# Side-chain replacements in a minibinder against ferritin

The target was ferritin from Thermotogae.

Target sequence: MISKRLVDAINDQIKAEFESASLYLSMAIWSARNSFFGAENFFIKQAEEEKEHAMKFVKYLLEVDAQPIMPELSKPYSDFSSLQDVFKRGLEHEKLVTSRINDLVKLSDEDEDYATNDFLQWYVTEQVEEEKSFRDIVRRLEIVKESAAGILRIDDNLAQR

Starting minibinder sequence: KKKEKKKEKKKKRKKKYKKEFEEFLKYFEEWLKENGIDVNSPAAKYFLKFWKDWFEELLELLN

In silico complex, binder last:
């Protein structure tokens, strides 16, 4: 039987995934307003993935006869200064999510909850890919610096997500 | 009796979730205005639909 503290931690994670979707929609809005239509597409799809991550947790709680809780949300950050700023903040956000997933894994291990530990491994692998994706984009933006042509070329590549 | 108590608990929970979602949508609409986006525009309708679709999916699972 899954522990109450692990159920509570997973519900906190469901909230975090919802907030990730909210943040990425904020980045999509900013991108569109600044004519970065590739980044807009990228963040819309990223937001859809965060929704899927949240719902995977919800379905797991139901499978283990626990109660998912509707999360409370606040306004996402929206005062981005550049495309570089947006992706740097995205990378830092994904690093925080990785830390949260690692904490869940640690908690499941302390509880000797093997089913939940196994379930969480999907998120462990996913976070490696999420961080790599954002890190690669941040690095490419650093290469082109302030070059408008370089930035727009990267934006065109983002549209292919 | 036990069955009726479970149904009433689900109904109360569903009602609470709808209220919380309505408050979130109001909050999100205010956020869109703060960012200069007309809440009746096609863009705003797209983003509001994202949340409505997500909520409906979640509500079905919690029902």
């Amino acid at each position: 039987m899954i522990s109450k503290r692990l159920v509570d931690a997973i519900n906190d994670q469901i909230k975090a995934e919802f907030e990730s979707a909210s943040l990425y929609l904020s980045m999509a809005i900013w991108s569109a307003r600044n004519s970065f239509f590739g980044a807009e597409n990228f963040f819309i799809k990223q937001a859809e993935e965060e929704k899927e991550h949240a719902m995977k947790f919800v379905k797991y709680l139901l499978e283990v006869d626990a109660q998912p809780i509707m999360p409370e949300l606040s306004k996402p950050y929206s005062d981005f200064s550049s495309l570089q700023d947006v992706f740097k903040r995205g990378l830092e956000h994904e690093k925080l999510v990785t830390s949260r997933i690692n904490d869940l894994v640690k908690l499941s291990d302390e509880d000797e909850d093997y089913a939940t530990n196994d379930f969480l491994q999907w998120y462990v692998t996913e976070q490696v890919e999420e961080e790599k994706s954002f890190r690669d984009i941040v690095r490419r933006l650093e290469i082109v610096k302030e070059s408008a042509a370089g930035i727009l070329r990267i934006d065109d590549n983002l549209a292919q997500r | 009796k036990k069955k009726e108590k479970k149904k009433e608990k689900k109904k109360k929970r569903k009602k609470k979730y709808k209220k919380e979602f309505e408050e979130f949508l109001k909050y999100f609409e205010e956020w869109l205005k703060e960012n200069g986006i007309d809440v009746n525009s096609p863009a705003a309708k797209y983003f509001l639909k994202f949340w409505k679709d997500w909520f409906e999916e979640l509500l079905e699972l919690l029902n």

All structures and outcomes described here were computed by a model, and none was measured in an experiment.

## Candidate 1: F47A, W51M and W54M

Three aromatic residues in the binder's second helix were replaced together. F47 had touched target L25 and I29; W51, target F18, S22, L25 and L73; and W54, target F18, K51, A54 and M55.

Predicted affinity was higher than for the starting design, and this candidate became the reference, the design to build on and compare against. A47 kept both neighbours, M51 kept target L25, and M54 kept target F18 and K51. Binder G36, A43 and Y46 gained contacts with target R33, I29 and L25, respectively. Less bulk may have let the helix settle better, although no replacement could be credited alone.

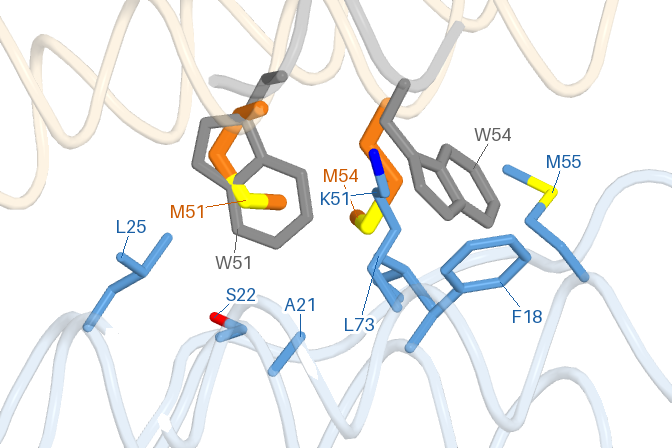
W54M and W51M are shown near target F18, L25 and K51, with old side chains gray, new ones orange and target residues blue. Each close-up shows one of several predicted models, with close polar atoms joined by dashes; the text counts only contacts that most of the models share.

## Candidate 2: F50T

Threonine replaced binder F50, whose ring lay against target L25, A47, E48 and K51. Computed binding went down sharply, and the model could not place the binder reliably. Threonine was probably too short and polar to cover this patch, where even glutamate and lysine offered carbon chains for a ring to rest on.

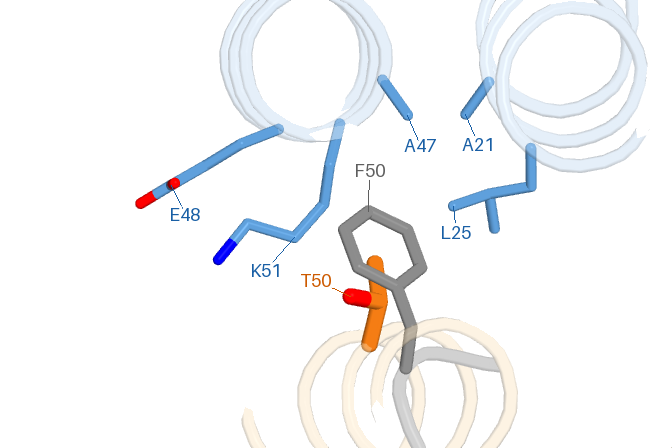
F50T is shown among target L25, A47, E48 and K51.

## Candidate 3: M54Y

Binder M54, in contact with target F18 and K51, became tyrosine. The predicted effect was strongly negative. No dependable bound arrangement emerged, so contacts could not explain the loss. One possibility was that the rigid ring held its hydroxyl where it lacked a hydrogen-bond partner.

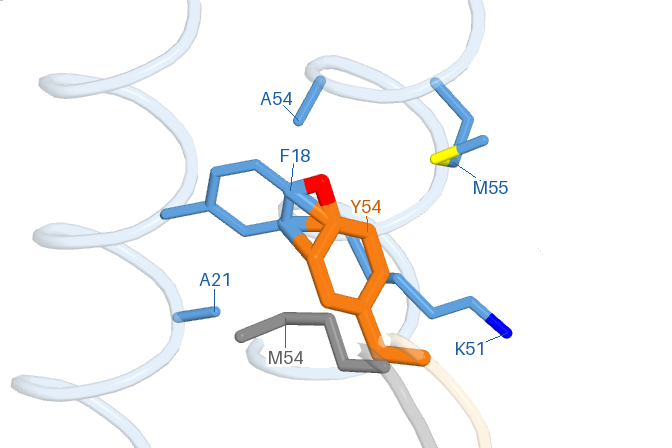
M54Y appears beside target F18, A21 and K51.

## Candidate 4: S41F

S41, in the binder's loop, had made no consistent contact with the target and was changed to phenylalanine. The replacement was predicted to be helpful and entered the reference. The ring met target A32 and R33, and binder I37 also reached that arginine. A nonpolar side chain here apparently extended the interface onto surface that serine had left uncovered.

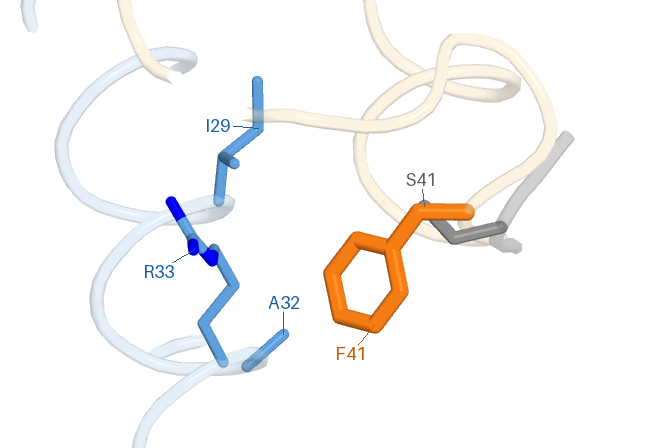
S41F is drawn with target I29, A32 and R33.

## Candidate 5: L58M and L62M

Two leucines near the binder's C-terminus became methionines. L58 had rested on target F18, M55, V58 and M70, and binder L62 on target P68.

Computed binding went up, and both replacements were carried forward. M58 retained the old partners and added target I14, P68, I69 and P71, while M62 stayed on P68. Binder M54 also gained target A21, and binder F55 gained target F18 and L73. Methionine's longer, unbranched chain plausibly reached further between the target's helices and loop. The contacts pointed to position 58, but its effect was not isolated.

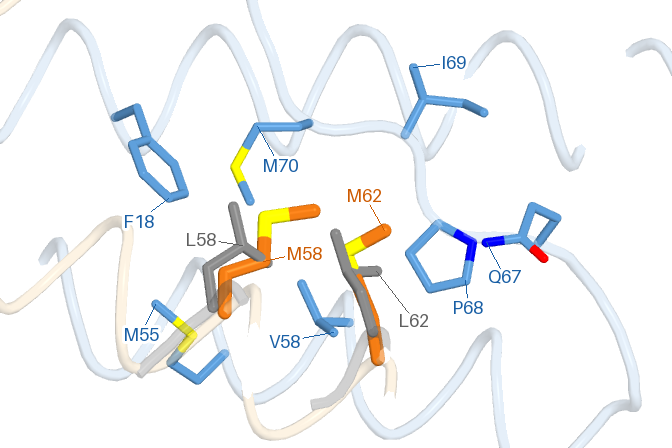
L58M and L62M are shown with target F18, M55, V58, P68 and M70.

## Candidate 6: L61K

Lysine took the place of binder L61, which touched target M55, V58 and K59. Predicted affinity was essentially unchanged, so the reference kept leucine. K61 contacted only target M55, suggesting that the other contacts at this end of the helix contributed little.

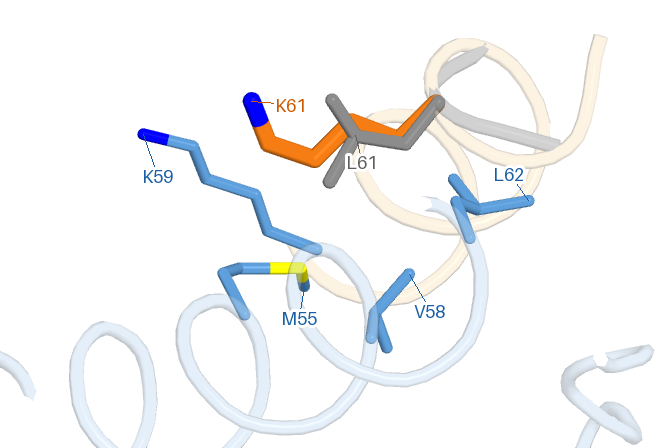
L61K appears alongside target M55, V58 and K59.

## Candidate 7: F24L, F50H and E57Q

These replacements spanned both binder helices. In the first, F24 had touched target L73. In the second, F50 had covered target L25, A47, E48 and K51, while E57 had touched target M55 and formed a salt bridge with K51.

The combination was predicted to be very harmful. L24 only grazed target L73, and binder F28 lost target P76. H50 hydrogen-bonded to target E48 but lost K51, and neutral Q57 kept M55 without the salt bridge. The new hydrogen bond presumably could not repay the lost packing and charge pairing. This agreed with F50T, though the blame could not be divided.

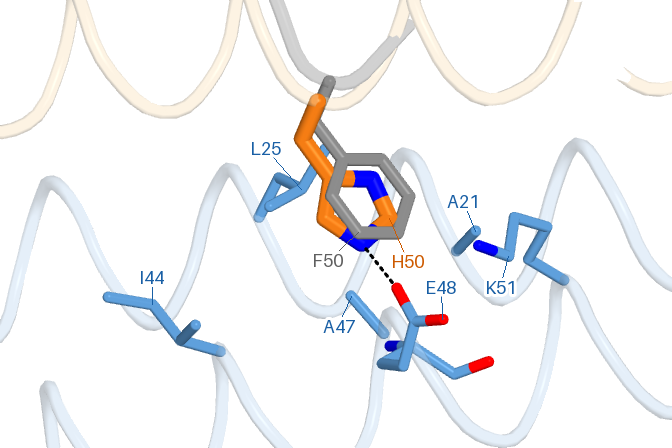
F50H is shown near target L25, A47, E48 and K51.

## Candidate 8: M51Y and M54W

Aromatic rings returned at binder M51, then against target S22 and L25, and binder M54, against target F18, A21 and K51. Computed binding held about level, and the methionines stayed.

Y51 added a hydrogen bond to target S22, and W54 reached target M55, M70, P71 and L73. However, binder A47 lost target I29, and binder F55 lost target F18 and L73, so gains and losses may have cancelled. Tryptophan's acceptance in this pairing argued that size alone had not caused the M54Y result.

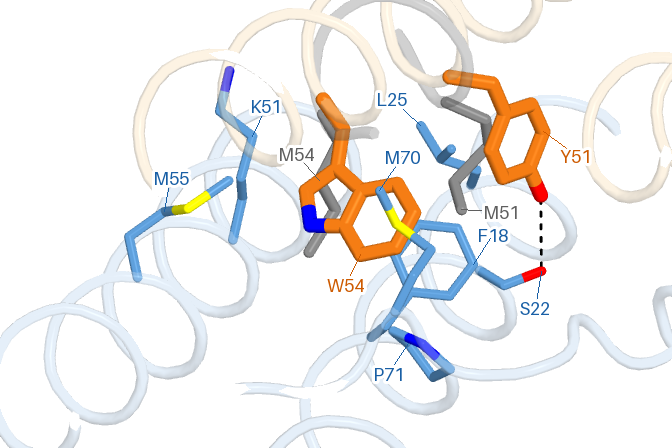
M54W and M51Y are drawn with target F18, S22, L25 and M70.

## Candidate 9: M54L

Leucine was substituted for binder M54, next to target F18, A21 and K51. The predicted effect was neutral, and the reference stood. L54 kept target F18 and K51 and exchanged A21 for M55. A nonpolar side chain of similar volume seemed able to do the same job.

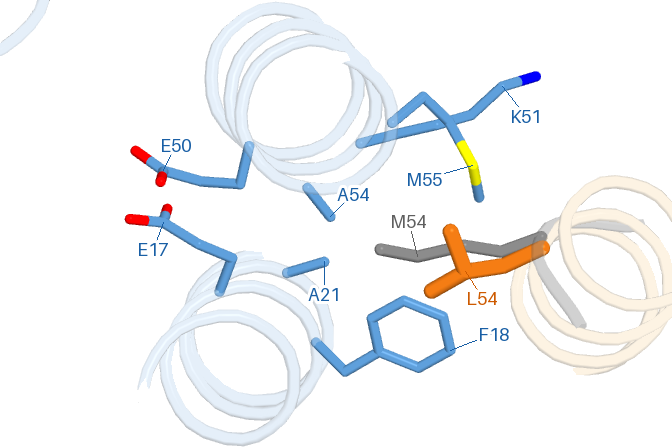
M54L appears among target F18, A21, K51 and M55.

## Candidate 10: F41L

Binder F41, lying on target A32 and R33, became leucine. This was predicted to be harmless but was not adopted. L41 touched only target R33. Taken with S41F, the result suggested that the loop benefited from a sizeable nonpolar group, aromatic or not.

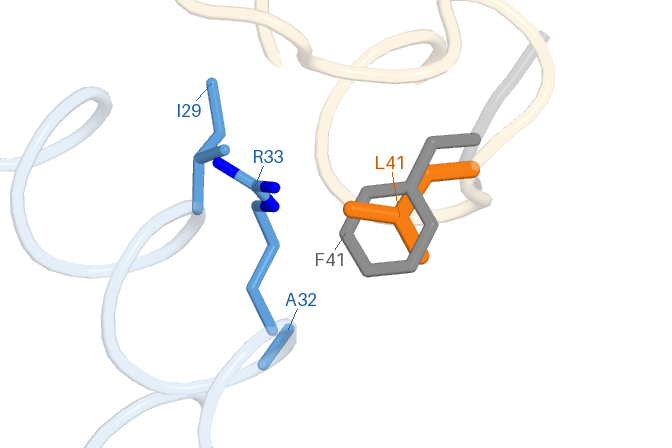
F41L is shown beside target I29, A32 and R33.

## Candidate 11: L61M

Methionine replaced binder L61 against target M55, V58 and K59. Predicted affinity hardly moved, and leucine remained. M61 kept the same neighbours, while binder Y46 lost a hydrogen bond to target E48. As with lysine, the position appeared tolerant.

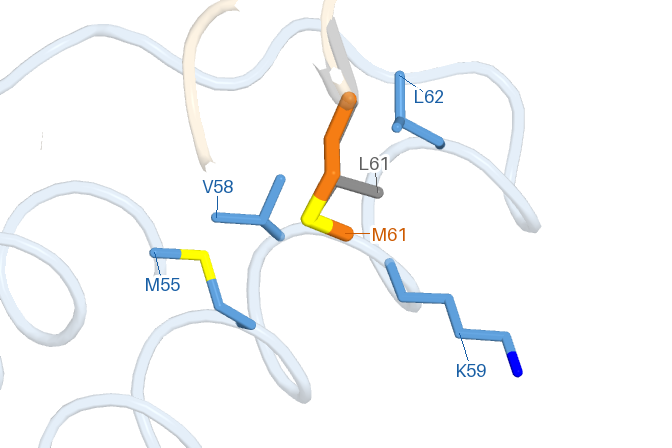
L61M is drawn with target M55, V58 and K59.

## Candidate 12: A43R

Binder A43, touching target I29 from the start of the second helix, became arginine. Predicted affinity was lower. R43 added contacts with target A32 and E40, including a salt bridge to the latter, but binder Y46 lost its hydrogen bond to target E48. Stripping water from a long, charged side chain and fixing it in place may have cost more than the salt bridge returned.

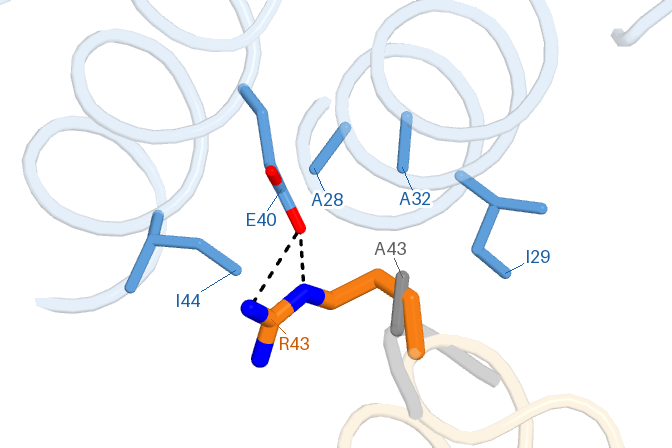
A43R appears near target I29, A32 and E40.

## Candidate 13: M62H

Histidine replaced binder M62, which lay against target P68. Computed binding went down. H62 kept that contact and hydrogen-bonded to target Q67 and the P68 backbone, while binder R13 and Y17 also engaged this loop. Elsewhere, binder E57 came close to target E52. Repulsion between those acids, or the cost of partly burying a polar ring, may have outweighed the new bonds.

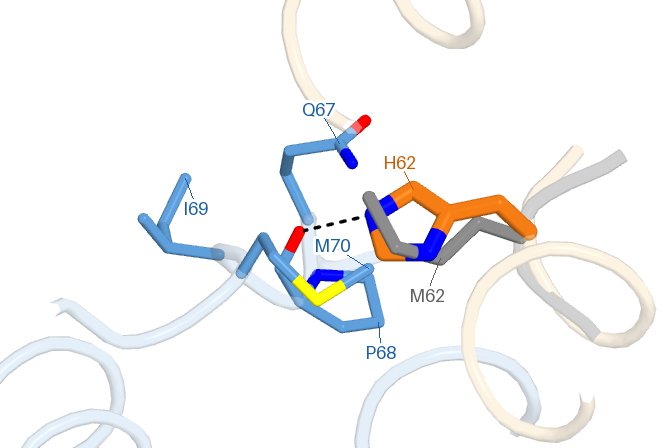
M62H is shown with target Q67, P68 and M70.

## Candidate 14: Y27A

Y27, in the binder's first helix, had leaned on target K75 and was trimmed to alanine. The predicted effect was positive, making this the new reference.

A27 still touched target K75. Binder E20 and F24 gained target E72 and S74, respectively, so removing the ring may have let the helix approach the target's loop. The contacts explained the gain only partly: binder W31, Y46 and F55 lost interactions, and binder E23 neared the like-charged target E72.

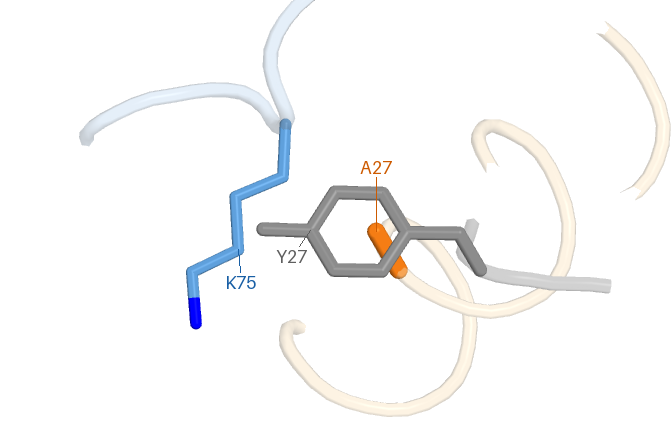
Y27A is drawn beside target K75.

## Candidate 15: L32V and A43V

Binder L32 and A43, which met target I29 from different helices, both became valine. Predicted affinity was much lower. V32 scarcely reached I29, and binder F28 lost it too, whereas V43 touched target A28, I29, A32 and E40. Shortening one side chain while enlarging the other may have spoiled the fit around I29. Valine's branching near the backbone also suits helices poorly. Neither replacement was tested alone.

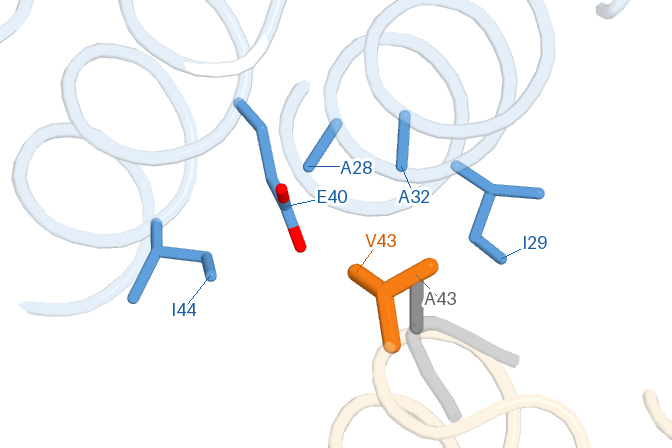
A43V appears among target A28, I29, A32 and E40.

## Candidate 16: K9R, K16A and W31F

All three replacements fell in the binder's first helix. K9 and K16 had no lasting target contacts, while W31 touched target S26, P76 and S78 and hydrogen-bonded to S78.

The set was predicted to be harmful. R9 and A16 stayed out of the interface. F31 kept tryptophan's neighbours and added target K75, but had no ring NH to donate the hydrogen bond. Binder E20 and F24 also lost their recently gained contacts. W31F was a plausible cause, although indirect effects of replacing the lysines could not be excluded.

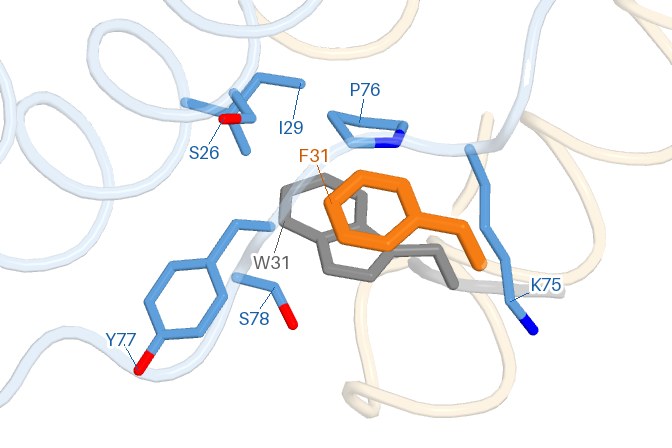
W31F is shown near target S26, K75, P76 and S78.

## Candidate 17: I37V

In the binder's loop, I37 rested on target I29 and R33 and was shortened to valine. Computed binding stayed about the same, and the reference kept isoleucine. V37 held both contacts, which probably sufficed even though binder F41 lost target I29 and binder E20 lost target E72.

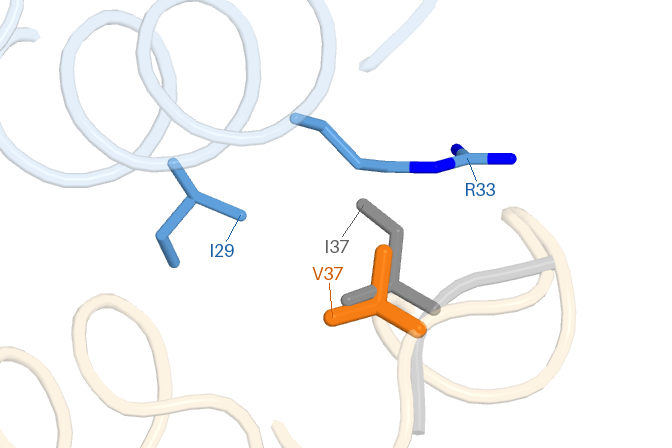
I37V is drawn with target I29 and R33.

## The final design

The best design was candidate 14, carrying Y27A, S41F, F47A, W51M, W54M, L58M and L62M. Its predicted affinity was far higher than the starting design's, and its interface was modelled with confidence.

Final sequence: KKKEKKKEKKKKRKKKYKKEFEEFLKAFEEWLKENGIDVNFPAAKYALKFMKDMFEEMLELMN

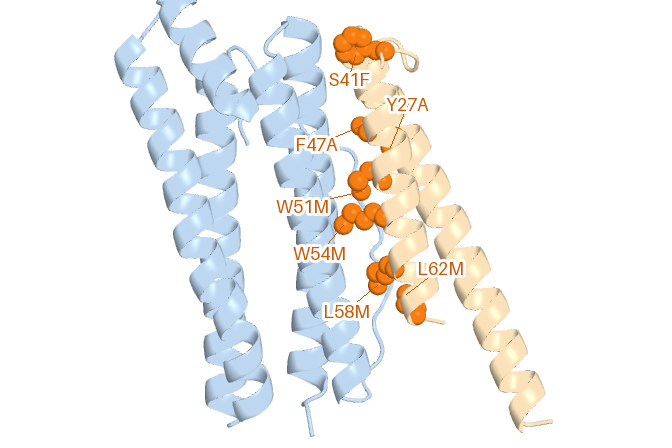
The whole final complex is shown with the target pale blue, the binder pale orange and side chains that differ from the start as orange spheres.

## What this target wants from a binder

The predictions favored a largely nonpolar face on the binder's second helix. Phenylalanine at 50, over target L25, A47, E48 and K51, was the clearest requirement. Around it, alanine at 47 and methionines at 51 and 54 together outperformed the original aromatics, with leucine equally acceptable at 54. Methionines at 58 and 62 were favored as a pair beside target P68 and M70.

Elsewhere on the binder, the predictions favored alanine at 27, phenylalanine or leucine at 41, and isoleucine or valine at 37, while position 61 was permissive. Combined replacements gave less direct support for keeping binder F24 and L32, the hydrogen bond from W31 to target S78, and the salt bridge from E57 to target K51.

The predictions disfavored threonine at binder position 50, tyrosine at 54, arginine at 43, histidine at 62, and paired valines at 32 and 43. New hydrogen bonds and salt bridges did not by themselves raise computed binding, and the gains came with nonpolar side chains sized to fit their sites.